Student: The target is a xylose isomerase-like TIM barrel domain-containing protein.

Target sequence: MGASHLCGVLYSQLTKYTGPASATARANSQRAIADLALAAKPLGVTICLEVVNRYETNLLNTAHQALEFIDGLGDAAGLVKVHLDTYHMNIEEESFTAPILACGDRLGYVHIGESNRGYLGRGTVDFDEVFDALKKLGYQGPITFESFSSEVVDPQLSSSLCVWRNLWHDSDDLARHAASFMRARL

Starting nanobody: EVQLVESGGGLVQPGGSLRLSCAASGFTVSDYFMAWFRQAPGKEREGVSGIIPGSGTAYYADSVKGRFTISSDNAKNTVYLQMNSLRPEDTAVYYCARFPAGQVGSSGGDVESYWGKGTLVTVSS

Here is the predicted structure of the unmutated complex.
């Protein structure tokens, strides 16, 4: 049918680390990702490494870091793509355009999230820049909305992500708003 | 200590069926990407099927689609591979493996992959 994706922080724990990753930890992670990508290829599964902010990993915080990491995967490098998330980019990147264009055809997945992880357009992410960059790149992969509210998400997940307040209450309204918001910019 | 113990292999005639089990300990299978691999004599290890037991999403190599079904019993911390309509080219040692799946909010363990010791499946007249 279509391509399947396995995305996320597959290269480290999803946690706030107390220091930079060691060279050994980085190399072990690269070996594990290379093994996964080679094994997943016959399954028709594309591996996408999610770039997340500094409080959730100490390995891949920017698109540049993800691309360098992938370049070190040897034969598996061509099997692994980057997953960008605008919430995380708003923390770590100096702009949205440069990192999106730098990924090029290695951009495999995009999450659209607001700075406060609530309603799109009610925070500080420059979505016009984001979508203009995706258009300029000619990006044809998945683009999905991601949001969290402490009232409706699993309490353990909410605590791990530090979502300490209710950002929305009606998931249908949120989804309709996000669809309209994104459609207007595609 | 992470352990993966495969069982259920054996000798079966072409067209027959076998069910492989992968009993996991030292971690919760629903937090990971769990997969079956196989290695025929003289060949490289290849992916056969995978599952994210938390979501139930399953993946298959083209060579086994429609014949093999992967599943999990999260209460027993066990992943299964139901193999139907077996062919001589399915003869291999079958391995269970664990890979990081990374969930938002998960405190997941080491990023290392872990492999079982394998169970032999022979499809022969």
């Amino acid at each position: 049918m279509g391509a399947s994706h396995l995305c996320g922080v597959l290269y480290s724990q999803l946690t706030k680390y107390t220091g930079p990753a060691s060279a050994t930890a980085r190399a072990n992670s690269q070996r594990a990702i290379a093994d996964l990508a080679l094994a997943a290829k016959p399954l028709g599964v594309t591996i996408c490494l999610e770039v997340v902010n500094r409080y959730e990993t100490n390995l891949l915080n920017t698109a540049h870091q993800a691309l360098e990491f992938i370049d070190g995967l040897g034969d598996a490098a061509g099997l692994v793509k980057v997953h960008l998330d605008t919430y995380h980019m708003n923390i770590e990147e100096e702009s949205f355009t440069a990192p999106i264009l730098a990924c090029g055809d290695r951009l495999g997945y995009v999450h659209i999230g607001e700075s406060n992880r609530g309603y799109l357009g009610r925070g500080t992410v420059d979505f016009d820049e984001v979508f203009d960059a995706l258009k300029k790149l000619g990006y044809q992969g998945p683009i999905t909305f991601e949001s969290f509210s402490s009232e409706v998400v699993d309490p353990q997940l909410s605590s791990s992500l530090c979502v300490w307040r209710n950002l929305w209450h009606d998931s249908d309204d949120l989804a309709r708003h996000a669809a309209s918001f994104m459609r207007a910019r595609l | 200590e992470v352990q993966l113990v495969e069982s259920g292999g054996g000798l079966v005639q072409p067209g027959g069926s076998l069910r492989l089990s992968c009993a996991a300990s030292g971690f919760t299978v629903s937090d990971y990407f769990m997969a079956w691999f196989r290695q025929a004599p003289g060949k490289e290890r290849e992916g056969v099927s995978g599952i994210i037991p938390g979501s139930g999403t399953a993946y298959y190599a083209d060579s086994v689609k429609g014949r093999f079904t992967i599943s999990s019993d999260n209460a027993k911390n066990t992943v299964y591979l139901q193999m139907n309509s077996l062919r001589p080219e399915d003869t291999a040692v079958y391995y269970c493996a664990r890979f990081p799946a990374g969930q938002v909010g998960s405190s997941g363990g080491d990023v290392e992959s872990y492999w079982g010791k394998g169970t032999l499946v022979t499809v022969s007249s």

Tutor: Every structure and outcome here comes from comparing computed models, not from measurement.

Student: Numbering sequentially along each chain, binder Ala101 in CDR3 grazes target Cys7 and Leu10. Can I put glycine in its place without losing binding?

Tutor: Yes, predicted binding holds steady. Glycine still brushes Leu10, so the methyl group seems to add little. The parent sequence, the best design so far, stays unchanged.

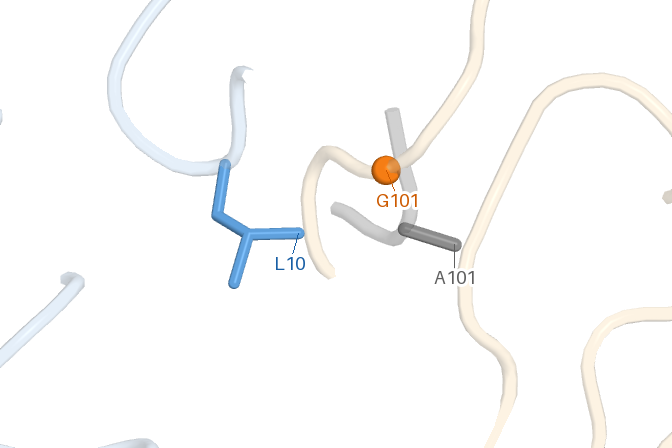
Glycine in place of Ala101 near target Leu10, with the old side chain gray, the new residue orange and the target blue. These views use one predicted model apiece and draw its polar contacts as dashes; the text counts only contacts that most of the models share.

Student: Binder Tyr59 in CDR2 rests against target Ser4, Leu43 and Val45. How does histidine in its place affect the favourability of binding?

Tutor: It is predicted to be about the same. Histidine meets the same residues, suggesting either ring can cover this patch. Tyrosine stays.

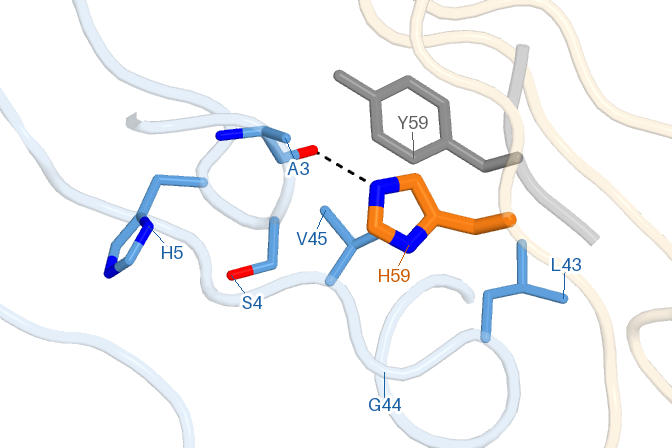
Histidine in place of Tyr59, with target Ser4, Leu43 and Val45.

Student: Binder Phe33 in CDR1 contacts target Leu6 and Leu36, while Ser113 in CDR3 grazes target Asp35. Do proline in place of Phe33 and arginine in place of Ser113 weaken or strengthen binding?

Tutor: They weaken predicted binding greatly and are dropped. No reliable pose emerges, so contacts cannot explain the loss, and neither substitution can be singled out.

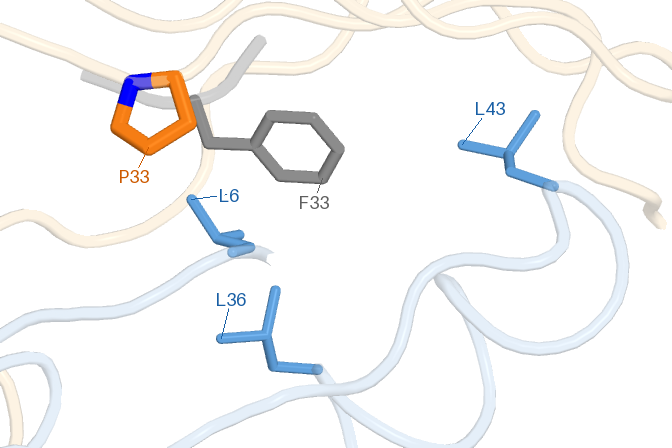
Proline in place of Phe33, with target Leu6, Leu36 and Leu43.

Student: The backbone of binder Gly108 in CDR3 hydrogen-bonds to target Gln13. How would valine in its place change the interaction?

Tutor: It is expected to strengthen it, and joins the parent sequence. Valine finds no lasting contact, but the pose shifts: binder Gly102 forms a backbone hydrogen bond with target Leu10, and binder Ile52 and Val104 meet target Leu6 and Ser29, respectively. The benefit may be indirect, through a reshaped loop.

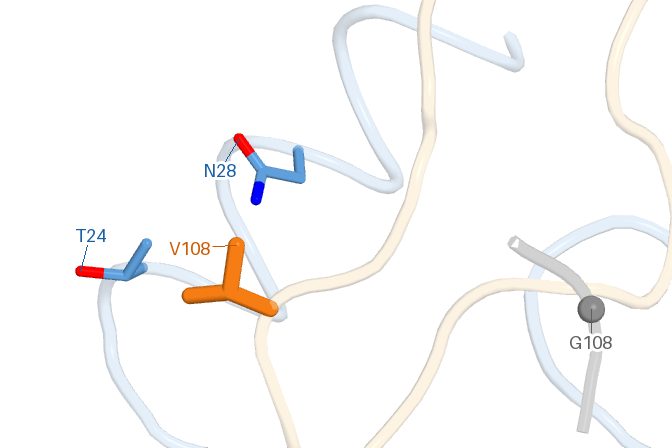
Valine in place of Gly108, with target Thr24 and Asn28 and the old binder overlaid on the new pose.

Student: Binder Ser113 now hydrogen-bonds to target Asp35. Does valine in its place raise, lower or preserve binding?

Tutor: It lowers predicted binding sharply, so serine stays. Valine leans on target Ala32 in a shifted pose. It has no hydroxyl to offer Asp35, which probably explains the loss.

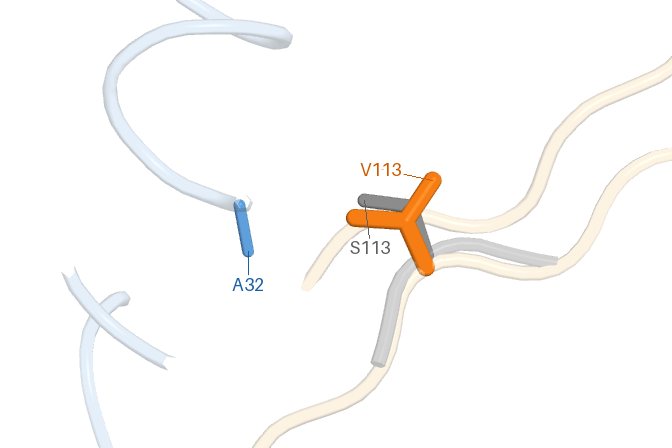
Valine in place of Ser113, with target Ala32 and the old binder overlaid on the new pose.

Student: Binder Phe99 in CDR3 lies against target Asp35, Leu36 and Ala39. With leucine in its place, how would the binder fare?

Tutor: Likely better than the parent sequence, so leucine is kept. It holds Asp35 and Leu36 but releases Ala39. The pose shifts, bringing binder Val104 onto target Leu14 and Leu157. A smaller hydrophobic side chain may sit more comfortably against this target helix.

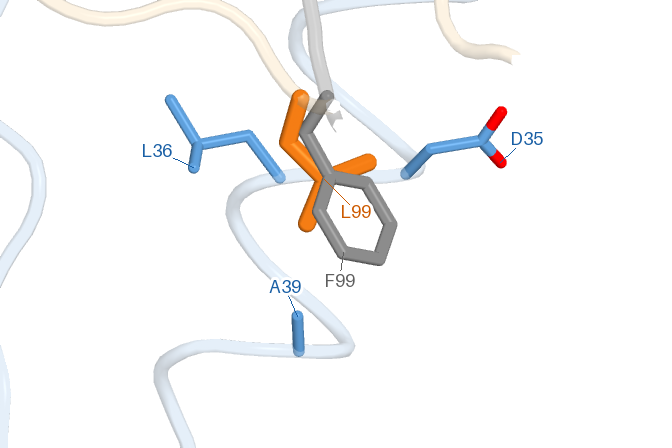
Leucine in place of Phe99, with target Asp35, Leu36 and Ala39.

Student: In CDR3, Pro100 contacts target Ala32 and Leu36, and Gly102 skims target Val9 and Leu10. Can I order isoleucine in place of Pro100 and methionine in place of Gly102 without losing binding?

Tutor: No, predicted binding drops steeply, and both are discarded. Isoleucine meets target Leu10 and Leu36, while methionine only grazes target Leu6. The loop may need proline's rigidity, glycine's freedom to turn, or both.

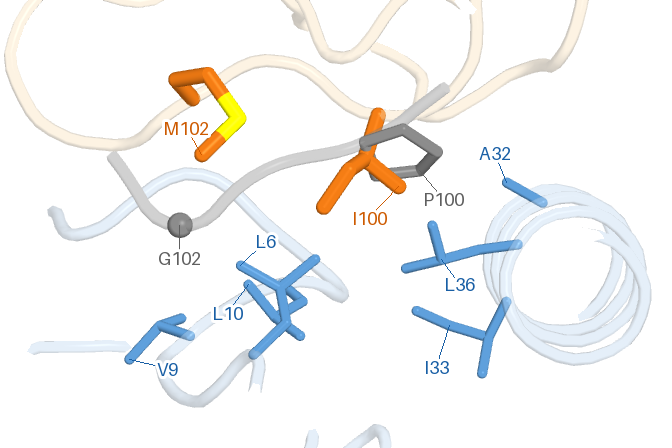
Isoleucine in place of Pro100 and methionine in place of Gly102, with target Leu6, Leu10, Ala32 and Leu36.

Student: Binder Val104 in CDR3 touches target Leu14 and Leu157. How does alanine in its place affect the favourability of binding?

Tutor: It is essentially unaffected in the prediction, and the parent sequence stands. Alanine makes no consistent contact, so valine's contacts appear dispensable.

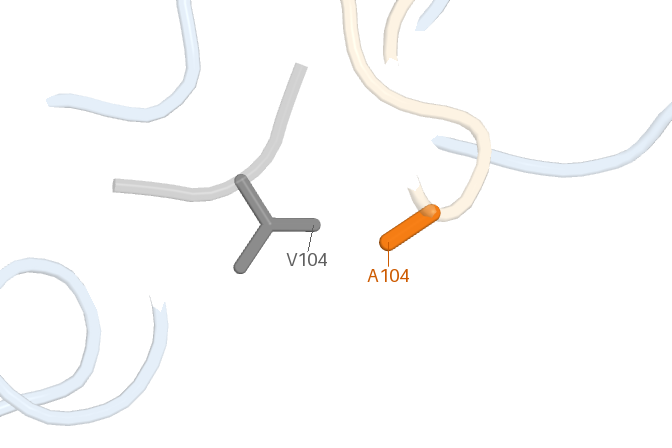
Alanine in place of Val104, with the old binder overlaid on the new pose.

Student: Binder Gln103 in CDR3 has no stable target partner. Does serine in its place weaken or strengthen binding?

Tutor: Neither; modelled binding is steady, and glutamine stays. Serine finds no partner either, which probably explains the tolerance.

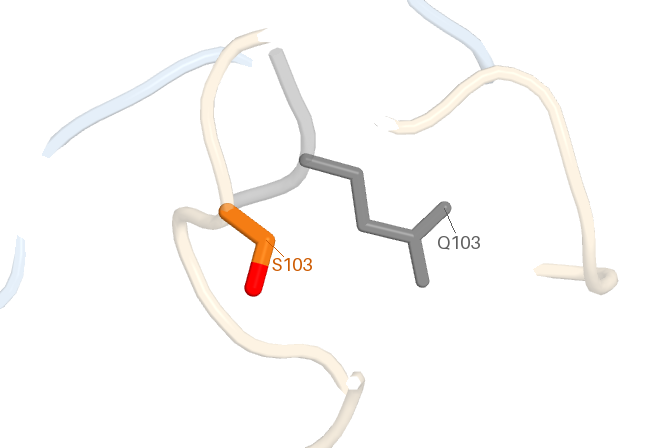
Serine in place of the binder's Gln103.

Student: Binder Leu99 sits against target Asp35 and Leu36. How would isoleucine in its place change the interaction?

Tutor: It is predicted to weaken it greatly, so leucine remains. Isoleucine keeps Leu36 but trades Asp35 for target Ala39, and the pose moves. Branching nearer the backbone may fit this helix poorly, even at equal size.

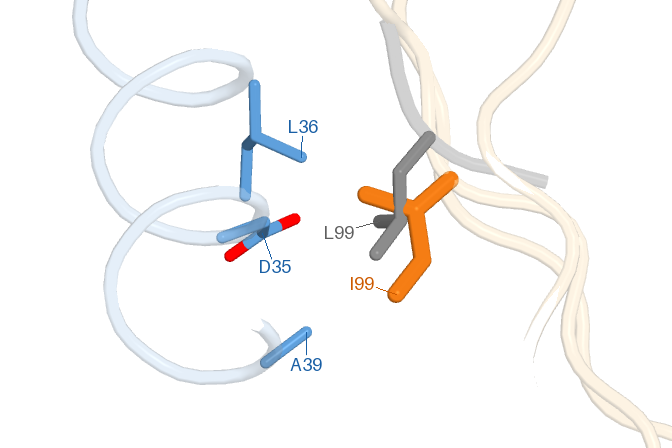
Isoleucine in place of Leu99, with target Asp35, Leu36 and Ala39.

Student: Starting from those same leucine contacts, does asparagine in place of Leu99 raise, lower or preserve binding?

Tutor: It lowers computed binding severely and is rejected. Asparagine retains only target Leu36, and binder Ser113 loses its hydrogen bond to target Asp35. A polar amide seems a poor replacement for leucine's hydrocarbon.

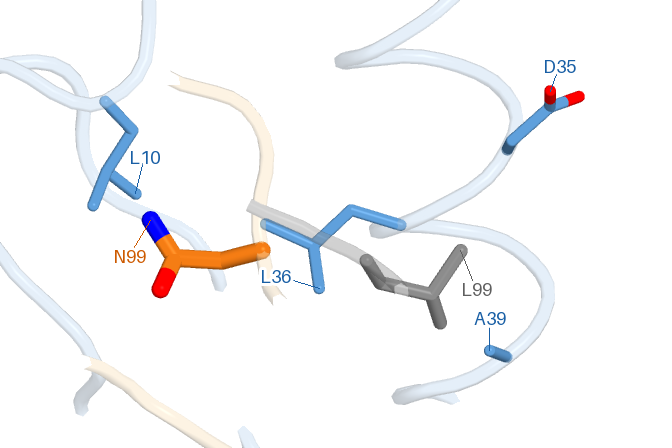
Asparagine in place of Leu99, with target Leu10, Asp35, Leu36 and Ala39.

Student: Binder Val111 in CDR3 contacts target Tyr11, Ser12 and Ser29, and binder Ser113 hydrogen-bonds to target Asp35. How would the binder fare with proline in place of Val111 and asparagine in place of Ser113?

Tutor: Likely far worse than the parent sequence, which stands. Proline loses Ser29, and asparagine merely brushes target Ala32 and Asp35. The missing hydrogen bond may matter again, but this step cannot separate the substitutions.

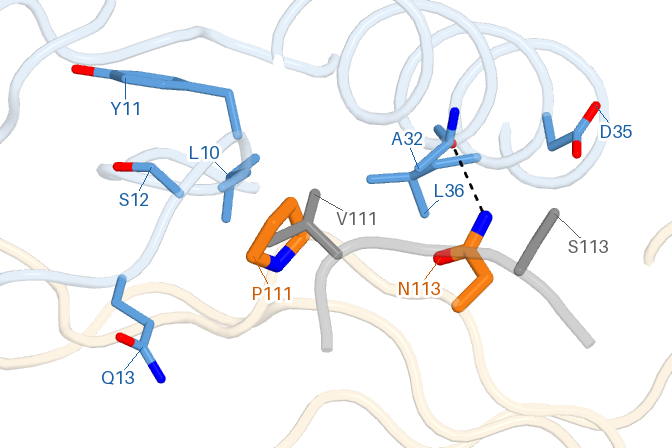
Proline in place of Val111 and asparagine in place of Ser113, with target Tyr11, Ser12, Ala32 and Asp35.

Student: Binder Ala101 grazes target Leu10, and binder Val104 touches target Leu14 and Leu157. Can I order glycine in place of Ala101 together with alanine in place of Val104 without losing binding?

Tutor: Yes, binding is predicted to improve, and both carry forward. Glycine skims Leu10 and alanine skims target Cys7. Elsewhere, binder Pro100 gains target Ile33, while binder Ser106 and Ser107 engage target Leu14, the latter through a backbone hydrogen bond. Each substitution was neutral alone, glycine in an earlier parent sequence, so together they may let the loop resettle.

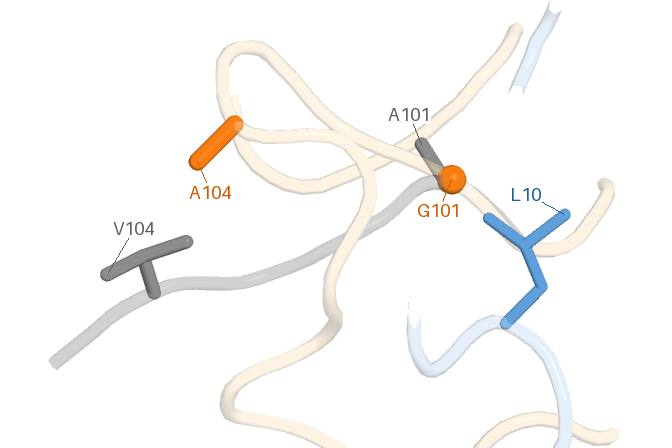
Glycine in place of Ala101 and alanine in place of Val104, with target Leu10 and the old binder overlaid on the new pose.

Student: Binder Ser106 in CDR3 hydrogen-bonds to the backbone of target Val9 and rests on target Leu14. How does glycine in its place affect the favourability of binding?

Tutor: It goes up in the prediction, and glycine is kept. It only lightly touches target Val9, Ser12 and Leu14, while binder Ser107 switches its backbone hydrogen bond from Leu14 to Ser12. Glycine's flexibility may permit a better backbone pairing.

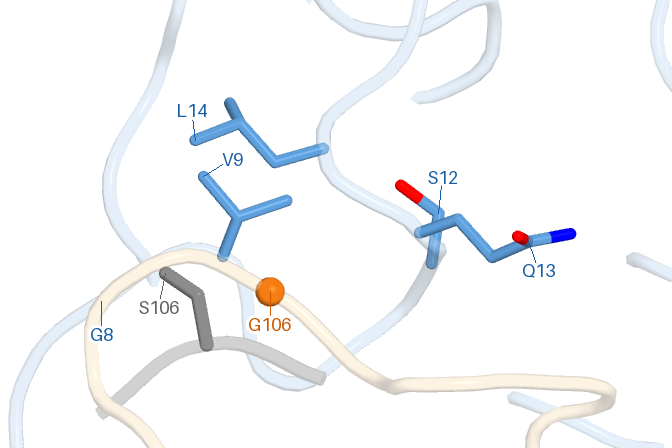
Glycine in place of Ser106, with target Val9, Ser12 and Leu14.

Student: Binder Phe33 now contacts target Leu36 and Leu43, and binder Val108 grazes target Gln13. Do tyrosine in place of Phe33 and threonine in place of Val108 weaken or strengthen binding?

Tutor: They weaken predicted binding greatly, and neither is kept. There is no trustworthy pose to inspect. A hydroxyl among the target's leucines could be costly, but threonine may also be responsible.

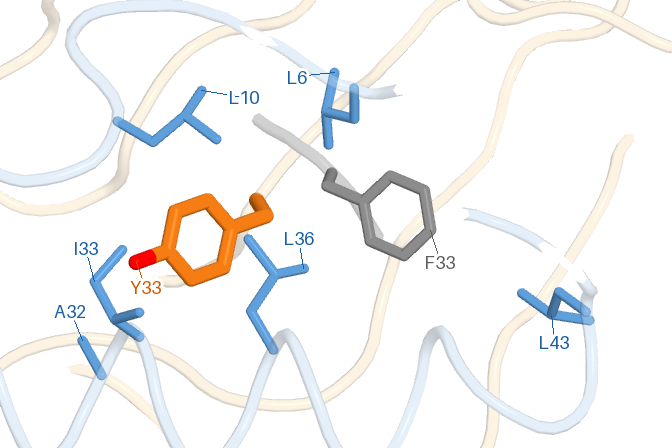
Tyrosine in place of Phe33, with target Leu6, Leu10, Leu36 and Leu43.

Student: Binder Pro100 lies against target Ala32 and Leu36. How would glycine in its place change the interaction?

Tutor: It is expected to weaken it sharply, so proline stays. Glycine only skims those residues and target Leu10, and binder Ser107 loses its bond to target Ser12. Proline probably supplies both a hydrophobic surface and a brace for the loop.

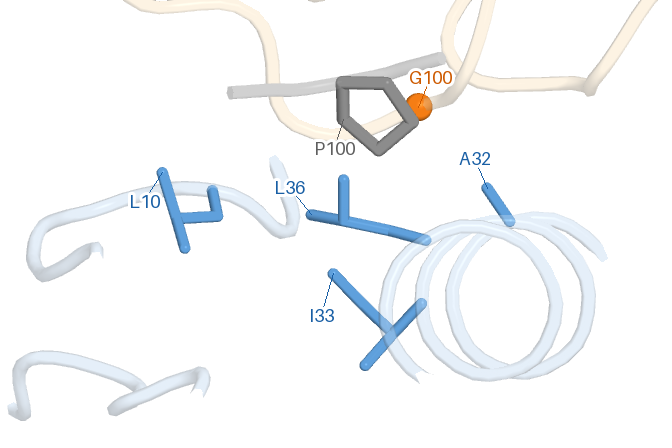
Glycine in place of Pro100, with target Leu10, Ala32, Ile33 and Leu36.

Student: Binder Leu99 contacts target Asp35 and Leu36, and binder Gly101 brushes target Leu6 and Leu10. Do asparagine in place of Leu99 and serine in place of Gly101 raise, lower or preserve binding?

Tutor: They lower predicted binding steeply and are dropped. Asparagine again loses Asp35, while serine grazes target Leu6, Cys7 and Leu10. Asparagine was damaging alone, so it could account for this, leaving serine's effect unknown.

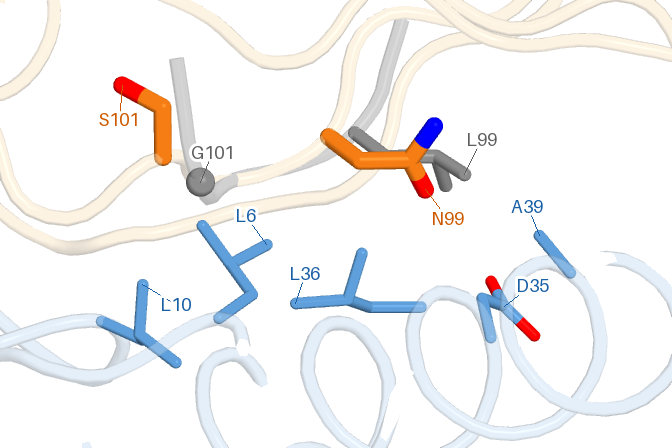
Asparagine in place of Leu99 and serine in place of Gly101, with target Leu6, Leu10, Asp35 and Leu36.

Student: With tyrosine in place of Leu99, beside target Asp35 and Leu36, how would the binder fare?

Tutor: Likely far worse than the parent sequence, so leucine stays. Tyrosine keeps both contacts and adds target Ala39, but binder Pro100 loses target Ala32, and binder Val111 loses target Tyr11 and Ser29. The bulky ring may dislodge other parts of the loop.

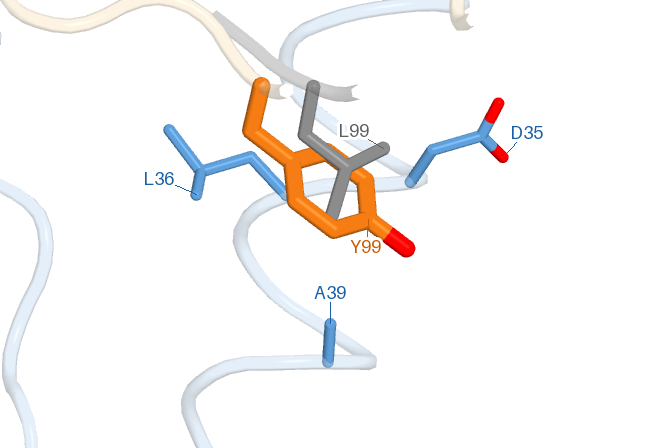
Tyrosine in place of Leu99, with target Asp35, Leu36 and Ala39.

Student: Which design is best overall?

Tutor: The one with leucine in place of Phe99, glycine in place of Ala101, alanine in place of Val104, glycine in place of Ser106 and valine in place of Gly108. It is predicted to bind far better than the start, with a confidently modelled interface.

Final sequence: EVQLVESGGGLVQPGGSLRLSCAASGFTVSDYFMAWFRQAPGKEREGVSGIIPGSGTAYYADSVKGRFTISSDNAKNTVYLQMNSLRPEDTAVYYCARLPGGQAGGSVGDVESYWGKGTLVTVSS

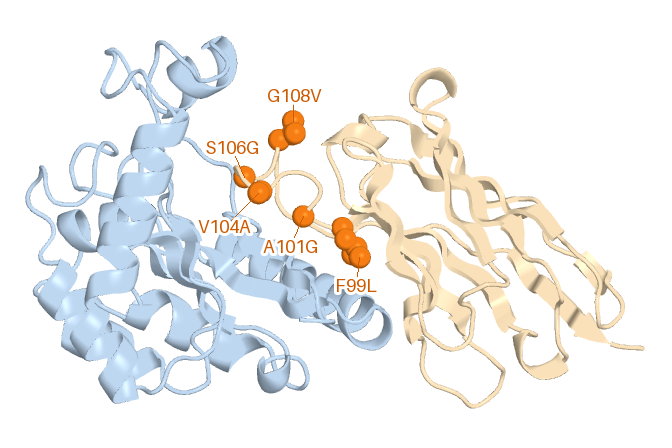
The final complex, with the target pale blue, the binder pale orange and side chains that differ from the start as orange spheres.

Student: What does this target want from a binder?

Tutor: The predictions favour hydrophobic cover for the target's helical surface around Ala32, Leu36 and Leu43, supplied by binder Phe33, Leu99 and Pro100. Position 99 prefers leucine over the aromatic, polar and beta-branched alternatives tried. They also favour a small hydroxyl at binder position 113 for target Asp35, and accept tyrosine or histidine at binder position 59.

Along the target loop, binder Val111 covers Tyr11 and Ser12, and binder Ser107 pairs with the backbone. Small residues at binder positions 101, 104 and 106, with valine at 108, seem to help through loop shape. Avoid glycine at 100 and valine at 113, and be wary of replacing Phe33 or Val111, though the evidence for those two comes only from paired substitutions.